# Mutating a minibinder against a Cytophagales peroxiredoxin

The surface this binder covers lies where helices meet strands on a thioredoxin-dependent peroxiredoxin from Cytophagales. Aromatic and aliphatic side chains fill its middle, with polar and charged ones around the rim. The 65-residue minibinder lays its first helix across it. Every structure and every effect on binding described here comes from computation, not experiment.

Target sequence: MPLATGTKAPDFTLGSTSGRDFTLYKDMKNKPCVLYFYPKDFSVGCTNEACSFRDTFEVFKELNITIIGISRDTLESHAKFKKTLALPFDLLADNGGKVCELYDTQLPFVPMFTKRTTYLLDKDHTILAMYQNIFSSKKHIKAMVENVTAPAARKAL

Starting binder: SPLDKFPADTEVGRYQRAAALIGMIFYKVAAEESEAAADEGIIESILPGLDRTFTPREFVEKLRQ

Backbone model:
Amino acid sequence: MPLATGTKAPDFTLGSTSGRDFTLYKDMKNKPCVLYFYPKDFSVGCTNEACSFRDTFEVFKELNITIIGISRDTLESHAKFKKTLALPFDLLADNGGKVCELYDTQLPFVPMFTKRTTYLLDKDHTILAMYQNIFSSKKHIKAMVENVTAPAARKAL
Amino acid sequence: SPLDKFPADTEVGRYQRAAALIGMIFYKVAAEESEAAADEGIIESILPGLDRTFTPREFVEKLRQ
């Protein structure tokens, strides 16, 4: 289960495409951020997500919120992914999966797989928002879409 | 724009804008990963705070759930 909103995000240190290690409590001291965990560099969905953050980057910058992507891919892969998509934000390499585990982004029976999970942290590292997609979530999301587009449901909303 | 409902000049409003934008990105990608590509109107409906003019208090309450 993902980390609950209102809880403090745990500290961690990972290698970064910035060329130095990233430590959450040190580098984001008094700074809000988005930590978005994704399954795999260059997959279609992860490419689309990264491009969406890139295309809205100036809005986050105006809000003074740093965007940080995290996956289990290597720094070499991240460097290619960042360059290929021209990402204006850094990617962190959790090659061992310890931070993915710490942030509850692993499937229970497939610990190598990272569930798409996005946390918004305030400047004290409190989780303000959390979004997670699980494998069966595709069917759940589709059902939610269908429910909210039904005439009665749309009127109630 | 759904973000215009939240003030940009307060710390709470900035967090609300960020949460809304992150949610829009997340569910857009999730919908694209499903077999049915949802139109943008459906995606905005999945993010109830964005289509229904939530107050800042109501939006924060939904984020806590």

All mutations are in the binder. Each design is made from, and compared with, the parent sequence, meaning the best one so far.

1. True or false: with lysine 5 to arginine and glutamate 11 to aspartate, the binder holds the target less well than the parent sequence. False; it is predicted to bind better. Loop position 5 has no lasting target contact either way, and position 11, in the first helix, loses its faint touch on target Lys123. The pose shifts, bringing binder Phe6, Val12 and Gln16 against target Val145, Arg154 and Val148, respectively. Neither mutated residue's own contacts explain the gain. This design becomes the parent sequence.

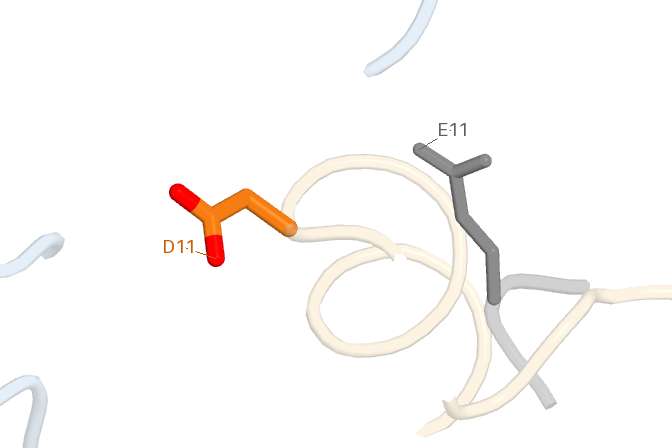
Glutamate 11 to aspartate, with the old binder laid onto the new pose, the old side chain gray and the new one orange; target residues, blue elsewhere, are too distant to be drawn. Throughout, dashed lines are the polar contacts of just the one model drawn; some don't hold up in repeat predictions, and the text doesn't count them.

2. Suppose we introduce glutamine 16 to histidine, alanine 18 to glutamate and leucine 21 to proline. What happens to binding? Predicted binding drops sharply, and no reliable pose emerges. In the parent, these helix residues rest on the target: Gln16 on Val145, Val148 and Thr149, Ala18 on Leu120, and Leu21 on Thr56, Val59 and Phe60. Proline could break the helix, and glutamate would put a charge against leucine, though neither effect is isolated.

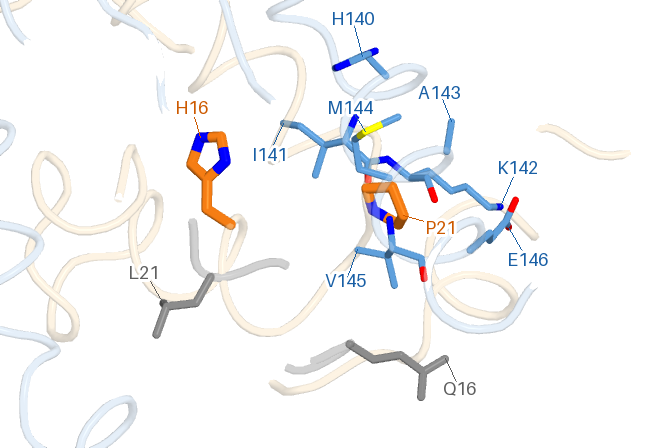
Glutamine 16 to histidine and leucine 21 to proline, laid onto the parent's pose, with target residues His140 through Glu146.

3. Do alanine 19 to glutamate and phenylalanine 26 to tyrosine make a gain-of-affinity pair? No, predicted affinity falls steeply, and the complex cannot be modelled with confidence. The parent's Ala19 touches target Val145 and hydrogen-bonds through its backbone to target Tyr131. Further along the helix, Phe26 lies against the target's Arg116, Tyr131, Gln132 and Asn133. Both mutations add bulk and polarity where space may be tight.

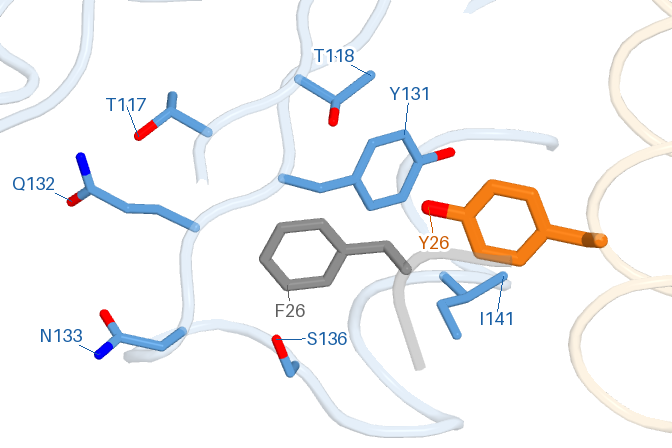
Phenylalanine 26 to tyrosine, laid onto the parent's pose, near target Thr118, Tyr131, Gln132 and Asn133.

4. What are aspartate 11 to glutamate, serine 45 to threonine and isoleucine 46 to serine likely to do to binding? They are predicted to enhance it greatly. Positions 45 and 46, where the binder's strand runs into a loop, previously had no stable contact. Now Thr45 meets target Ala129, and Ser46 hydrogen-bonds to the backbone of target Leu128 through both backbone and side chain. Restored Glu11 only grazes target Lys123.

The pose shifts again, giving up the contacts gained in design 1. Binder Glu33 and Glu40 gain hydrogen bonds to target Asn133 and Ser136, respectively, and binder Ile42 settles on target Met130. Better pairing between binder and target strands is a plausible cause. All three mutations carry forward into the new parent sequence.

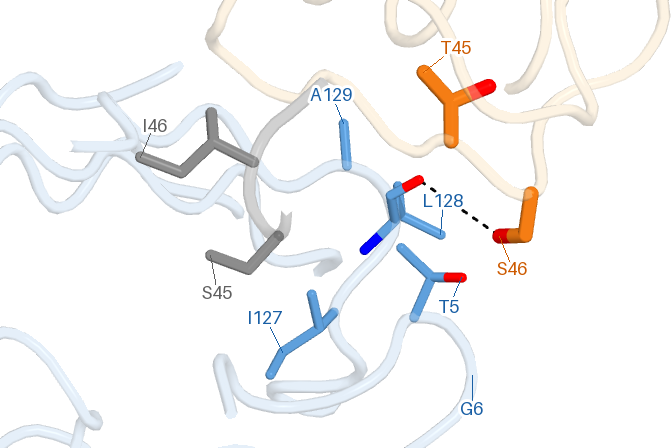
Isoleucine 46 to serine and serine 45 to threonine, with the old binder laid onto the new pose, beside target Thr5, Leu128 and Ala129.

5. Are tyrosine 15 to glutamate and glutamate 44 to lysine neutral as far as binding goes? Yes, the prediction hardly moves, and the parent sequence stays. Helix position 15 keeps target Leu128 but loses Pro32, Asp122 and a hydrogen bond to the Lys123 backbone. On the binder's strand, Lys44 loses a hydrogen bond to target Thr5 but preserves backbone pairing with target Met130. That pairing may matter more than the side chain's charge.

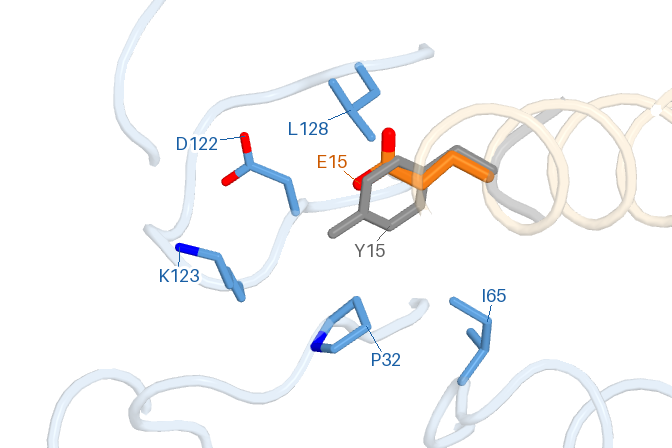
Tyrosine 15 to glutamate, near target Pro32, Asp122, Lys123 and Leu128.

6. Do tyrosine 15 to asparagine, isoleucine 22 to lysine and phenylalanine 26 to tyrosine help, hurt or leave binding alone? They hurt badly in the prediction. The parent's Ile22 sits mid-helix among target Val34, Phe60, Thr118, Leu120 and Tyr131. Lys22 reaches target Glu49 for a salt bridge but leaves Val34, Phe60 and Leu120, probably a poor trade in so nonpolar a pocket. Tyr26 adds hydrogen bonds to the target backbone at Gln132 and Asn133 but loses Arg116. Asn15 retains only target Leu128, a loss already tolerated in design 5.

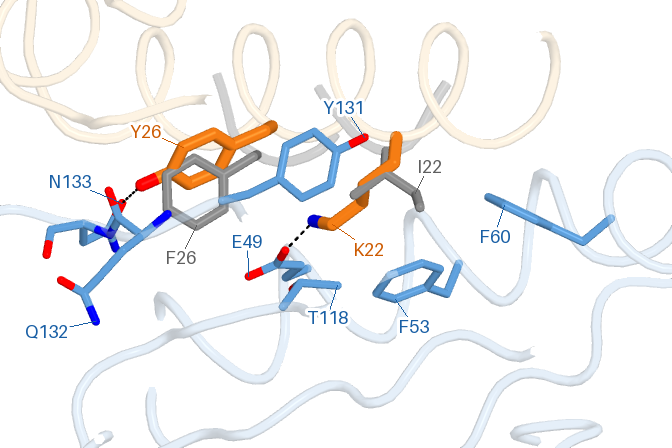
Isoleucine 22 to lysine and phenylalanine 26 to tyrosine, among target Glu49, Phe53, Phe60, Thr118 and Tyr131.

7. True or false: with isoleucine 25 to asparagine and isoleucine 42 to aspartate, the binder holds the target less well than the parent sequence. True, it is predicted to bind less well. In the helix, Asn25 gains a hydrogen bond to target Thr56 but lets go of target Phe53. In the strand, Asp42 keeps its backbone bond to target Gln132 but no longer covers target Met130. Short polar side chains seem poor replacements on these greasy spots, although either mutation could dominate.

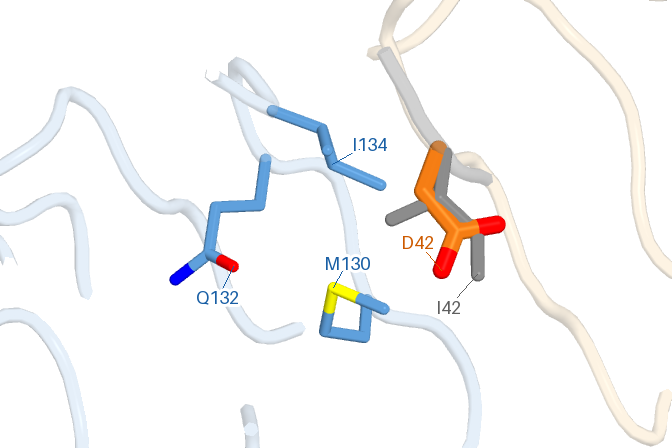
Isoleucine 42 to aspartate, beside target Met130, Gln132 and Ile134.

8. If we introduce leucine 21 to tyrosine and glycine 23 to tyrosine, what happens to binding? Modelled binding decreases greatly. Tyr21 holds target Val59 and Phe60 but loses Thr56, while Tyr23 presses on target Tyr131, which glycine only brushed. Hydrogen bonds from binder Lys28, Glu33 and Glu40 to target Ser52, Asn133 and Ser136 disappear, despite new contacts elsewhere. Two large rings may keep the helix from seating as before.

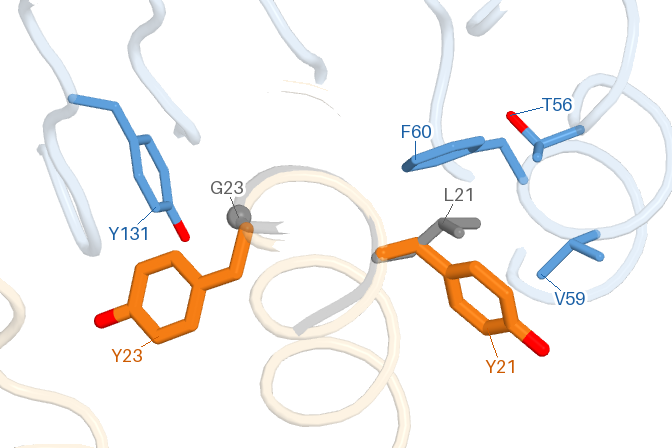
Leucine 21 to tyrosine and glycine 23 to tyrosine, with target Thr56, Val59, Phe60 and Tyr131.

9. Are alanine 19 to valine and phenylalanine 26 to leucine gain-of-affinity mutations? No, together they reduce computed affinity. Val19 adds contact with target Ala129 and keeps its backbone bond to target Tyr131. Leu26 stays on Tyr131 but trades the target's Arg116, Gln132 and Asn133 for Glu49 and Thr118. Binder Ile22 also slips off target Thr118. The flat ring may fit this site better, or valine may crowd the helix.

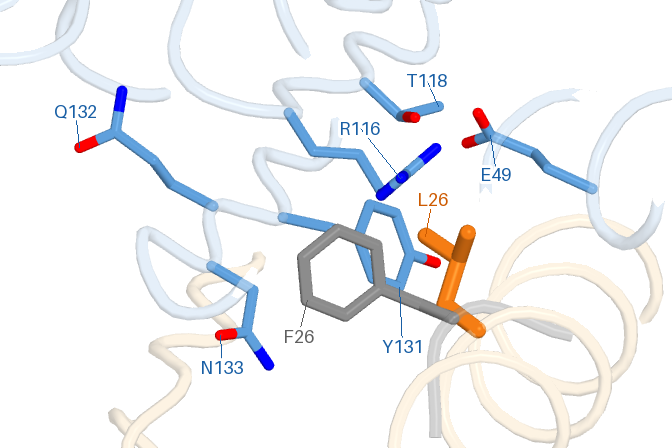
Phenylalanine 26 to leucine, among target Glu49, Arg116, Thr118, Tyr131, Gln132 and Asn133.

10. What are glutamate 40 to serine and serine 46 to threonine likely to do to binding? Next to nothing, by prediction, so the parent sequence is kept. Position 40, in the second helix, loses its hydrogen bonds to target Ser136 and His140, which suggests they are dispensable. Thr46 preserves both bonds to target Leu128, as suits another small hydroxyl-bearing residue, and also touches target Thr5.

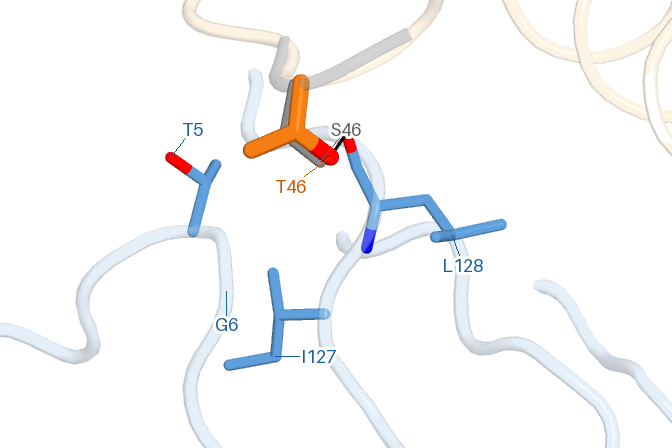
Serine 46 to threonine, beside target Thr5, Gly6, Ile127 and Leu128.

11. Is combining tyrosine 15 to arginine with isoleucine 42 to arginine a neutral change? Yes, predicted binding is about the same, and neither is adopted. Arg15 keeps target Pro32 and Leu128 and forms a salt bridge with Asp122. Arg42 retains its backbone bond to target Gln132 and, unlike aspartate, still covers target Met130. Arginine's long hydrocarbon stem can probably stand in for isoleucine here.

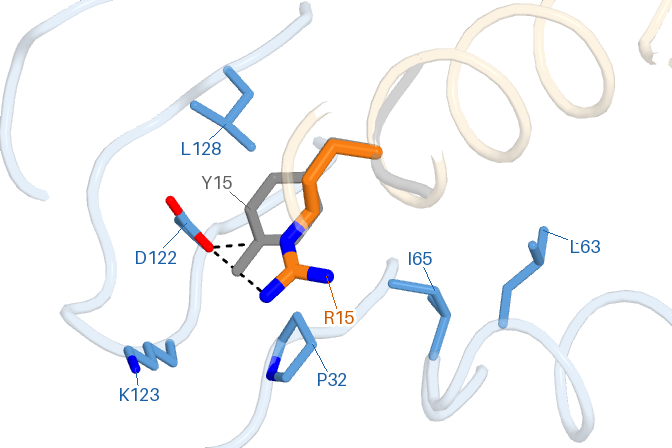
Tyrosine 15 to arginine, near target Pro32, Asp122, Lys123 and Leu128.

12. How would you rate valine 29 to leucine, glutamate 40 to histidine and glycine 41 to valine: helpful, harmful or neutral? Very harmful to predicted binding. Leu29 shifts from target Arg116 toward Asn48, while its helix neighbors Glu32 and Glu33 lose their hydrogen bond to Asn48 and salt bridge to Arg116, respectively. His40 swaps its side-chain bonds for a backbone bond to target Ile134, and Val41 leans on target Asn133. Since position 40 tolerated serine, crowding at 29 or losing the flexible loop glycine seems the likelier cause.

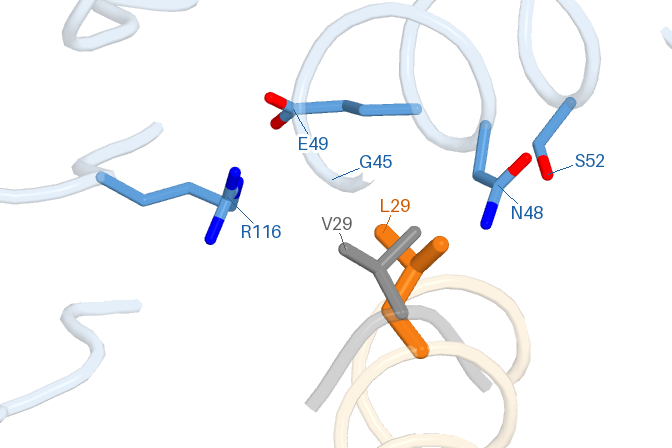
Valine 29 to leucine, near target Asn48, Glu49 and Arg116.

13. True or false: with tyrosine 15 to leucine, alanine 19 to valine and isoleucine 22 to leucine, the binder holds the target less well than the parent sequence. True, it is predicted to bind far less well. Leu22 keeps target Val34 and Phe60 and gains Phe53, but withdraws from Thr118, Leu120 and Tyr131 on the target's strands. Val19 touches target Ala129 but loses the backbone bond to Tyr131, and Leu15 keeps only target Leu128. With position 15 tolerant elsewhere, the likely problem is shape at 19, 22 or both.

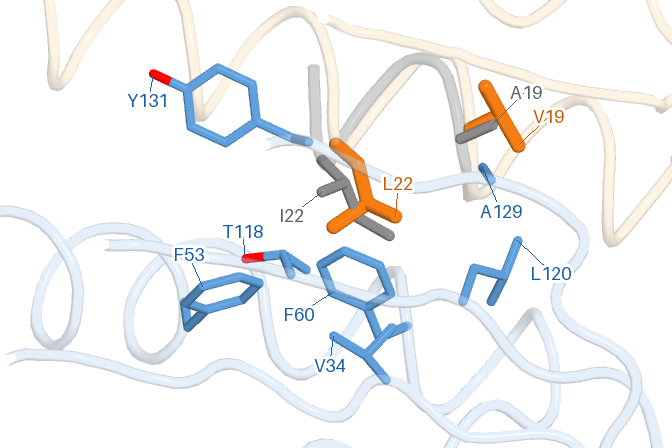
Isoleucine 22 to leucine and alanine 19 to valine, among target Val34, Phe53, Phe60, Leu120, Ala129 and Tyr131.

14. Say we introduce arginine 17 to phenylalanine, glutamate 33 to aspartate and glutamate 44 to aspartate. What happens to binding? It decreases in the model. Phe17, in the first helix, adds target Val59 to its contact with Leu63. The shorter Asp33 keeps the salt bridge to target Arg116 but misses Asn133, and binder Ile22 loses target Thr118. Asp44 preserves glutamate's contacts, though aspartate generally favors strands less. These modest changes do not clearly explain the decline.

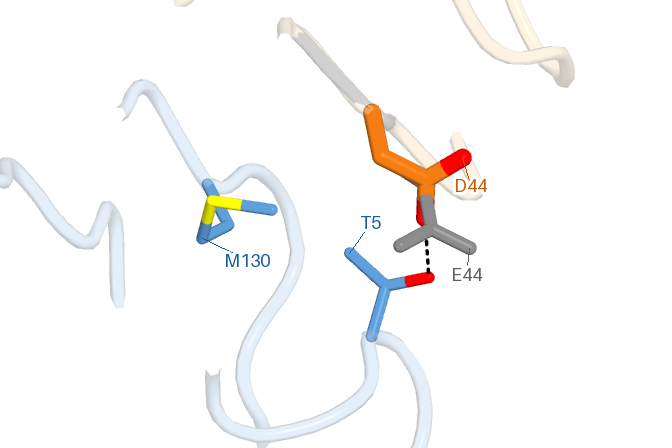
Glutamate 44 to aspartate, beside target Thr5 and Met130.

15. Do leucine 3 to isoleucine, glutamate 11 to leucine and glutamate 40 to lysine bring a gain of affinity? No, predicted affinity is essentially unchanged, and the parent sequence stands. Loop position 3 skims target Val59 either way, and Leu11 loses a marginal contact with target Lys123. Lys40 gives up the hydrogen bonds to target Ser136 and His140. All three positions appear peripheral.

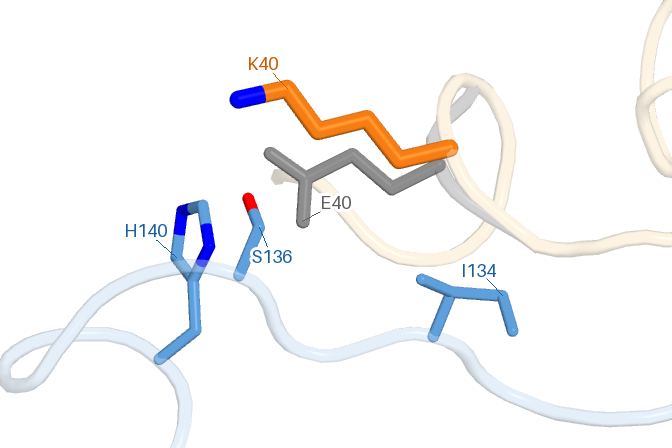
Glutamate 40 to lysine, near target Ile134, Ser136 and His140.

16. What are leucine 21 to isoleucine and threonine 45 to serine likely to do to binding? Little or nothing is expected, and neither carries forward. Ile21 covers target Thr56, Val59 and Phe60 just as leucine does. Ser45 loosens the contact with target Ala129 at no evident cost, which points to Ser46 as the likelier source of the gain in design 4.

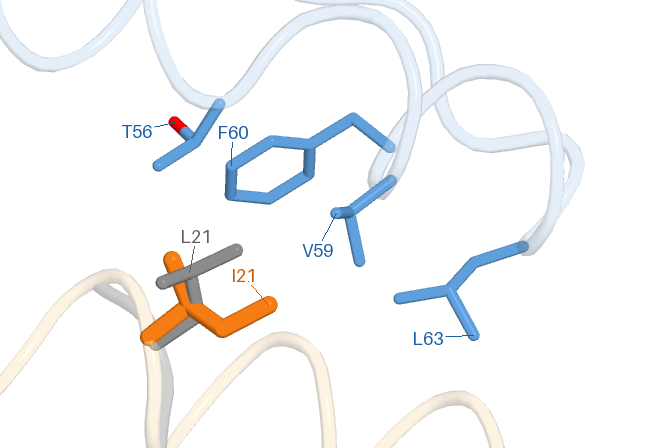
Leucine 21 to isoleucine, with target Thr56, Val59, Phe60 and Leu63.

17. Are isoleucine 22 to tyrosine, isoleucine 42 to phenylalanine and leucine 47 to tyrosine neutral for binding? No, they are predicted to be severely detrimental, leaving no trustworthy pose. Rings replace aliphatic side chains in the pocket beside target Leu120, on the strand over target Met130, and in the loop against target Leu128. Overfilling the pocket is plausible, but the three effects cannot be separated.

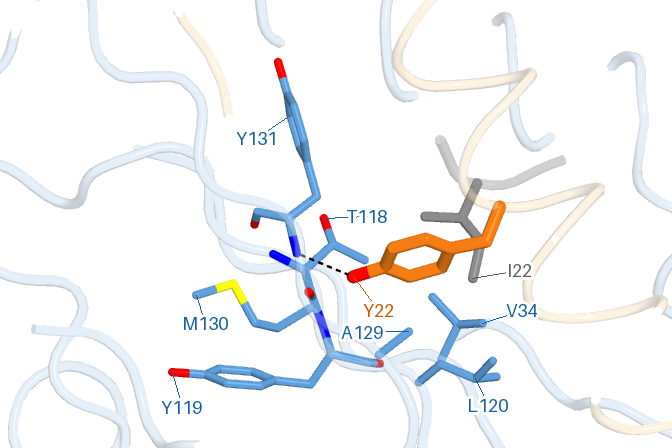
Isoleucine 22 to tyrosine, near target Val34, Thr118, Leu120 and Tyr131.

The best overall is design 4, which has a confidently modelled interface and is predicted to bind far better than the start. It differs from the start by lysine 5 to arginine, serine 45 to threonine and isoleucine 46 to serine.

Final binder: SPLDRFPADTEVGRYQRAAALIGMIFYKVAAEESEAAADEGIIETSLPGLDRTFTPREFVEKLRQ

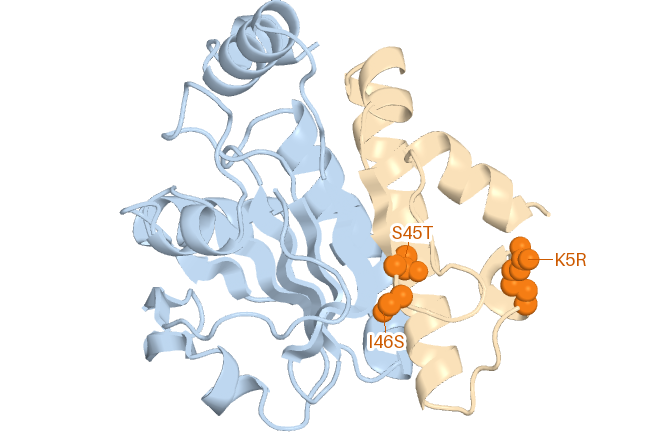
The whole final complex, with the target pale blue, the binder pale orange and side chains that differ from the start as orange spheres.

The predictions favor a closely fitted nonpolar helix face, although every position was tested alongside others. They prefer binder Ile22 in the pocket around target Val34, Phe60 and Leu120, leucine or isoleucine at 21, Ile25 on target Phe53, and Phe26 against target Tyr131. Small residues at 18, 19 and 23 appear to let the helix sit close, while Val29 and Glu33 meet target Arg116.

They also favor a binder strand whose backbone pairs with target Gln132, Met130 and Leu128. This goes with serine or threonine at 46, enough hydrocarbon at 42 to cover target Met130, and glycine kept at 41. Binder positions 3, 11, 15, 40 and 45 allow more freedom, and 44 accepts lysine.

The changes to avoid, on these predictions, are proline in the helix, charged or polar groups in its nonpolar core, and extra bulk or altered branching around positions 19 and 22. A new hydrogen bond or salt bridge does not appear to repay lost packing there.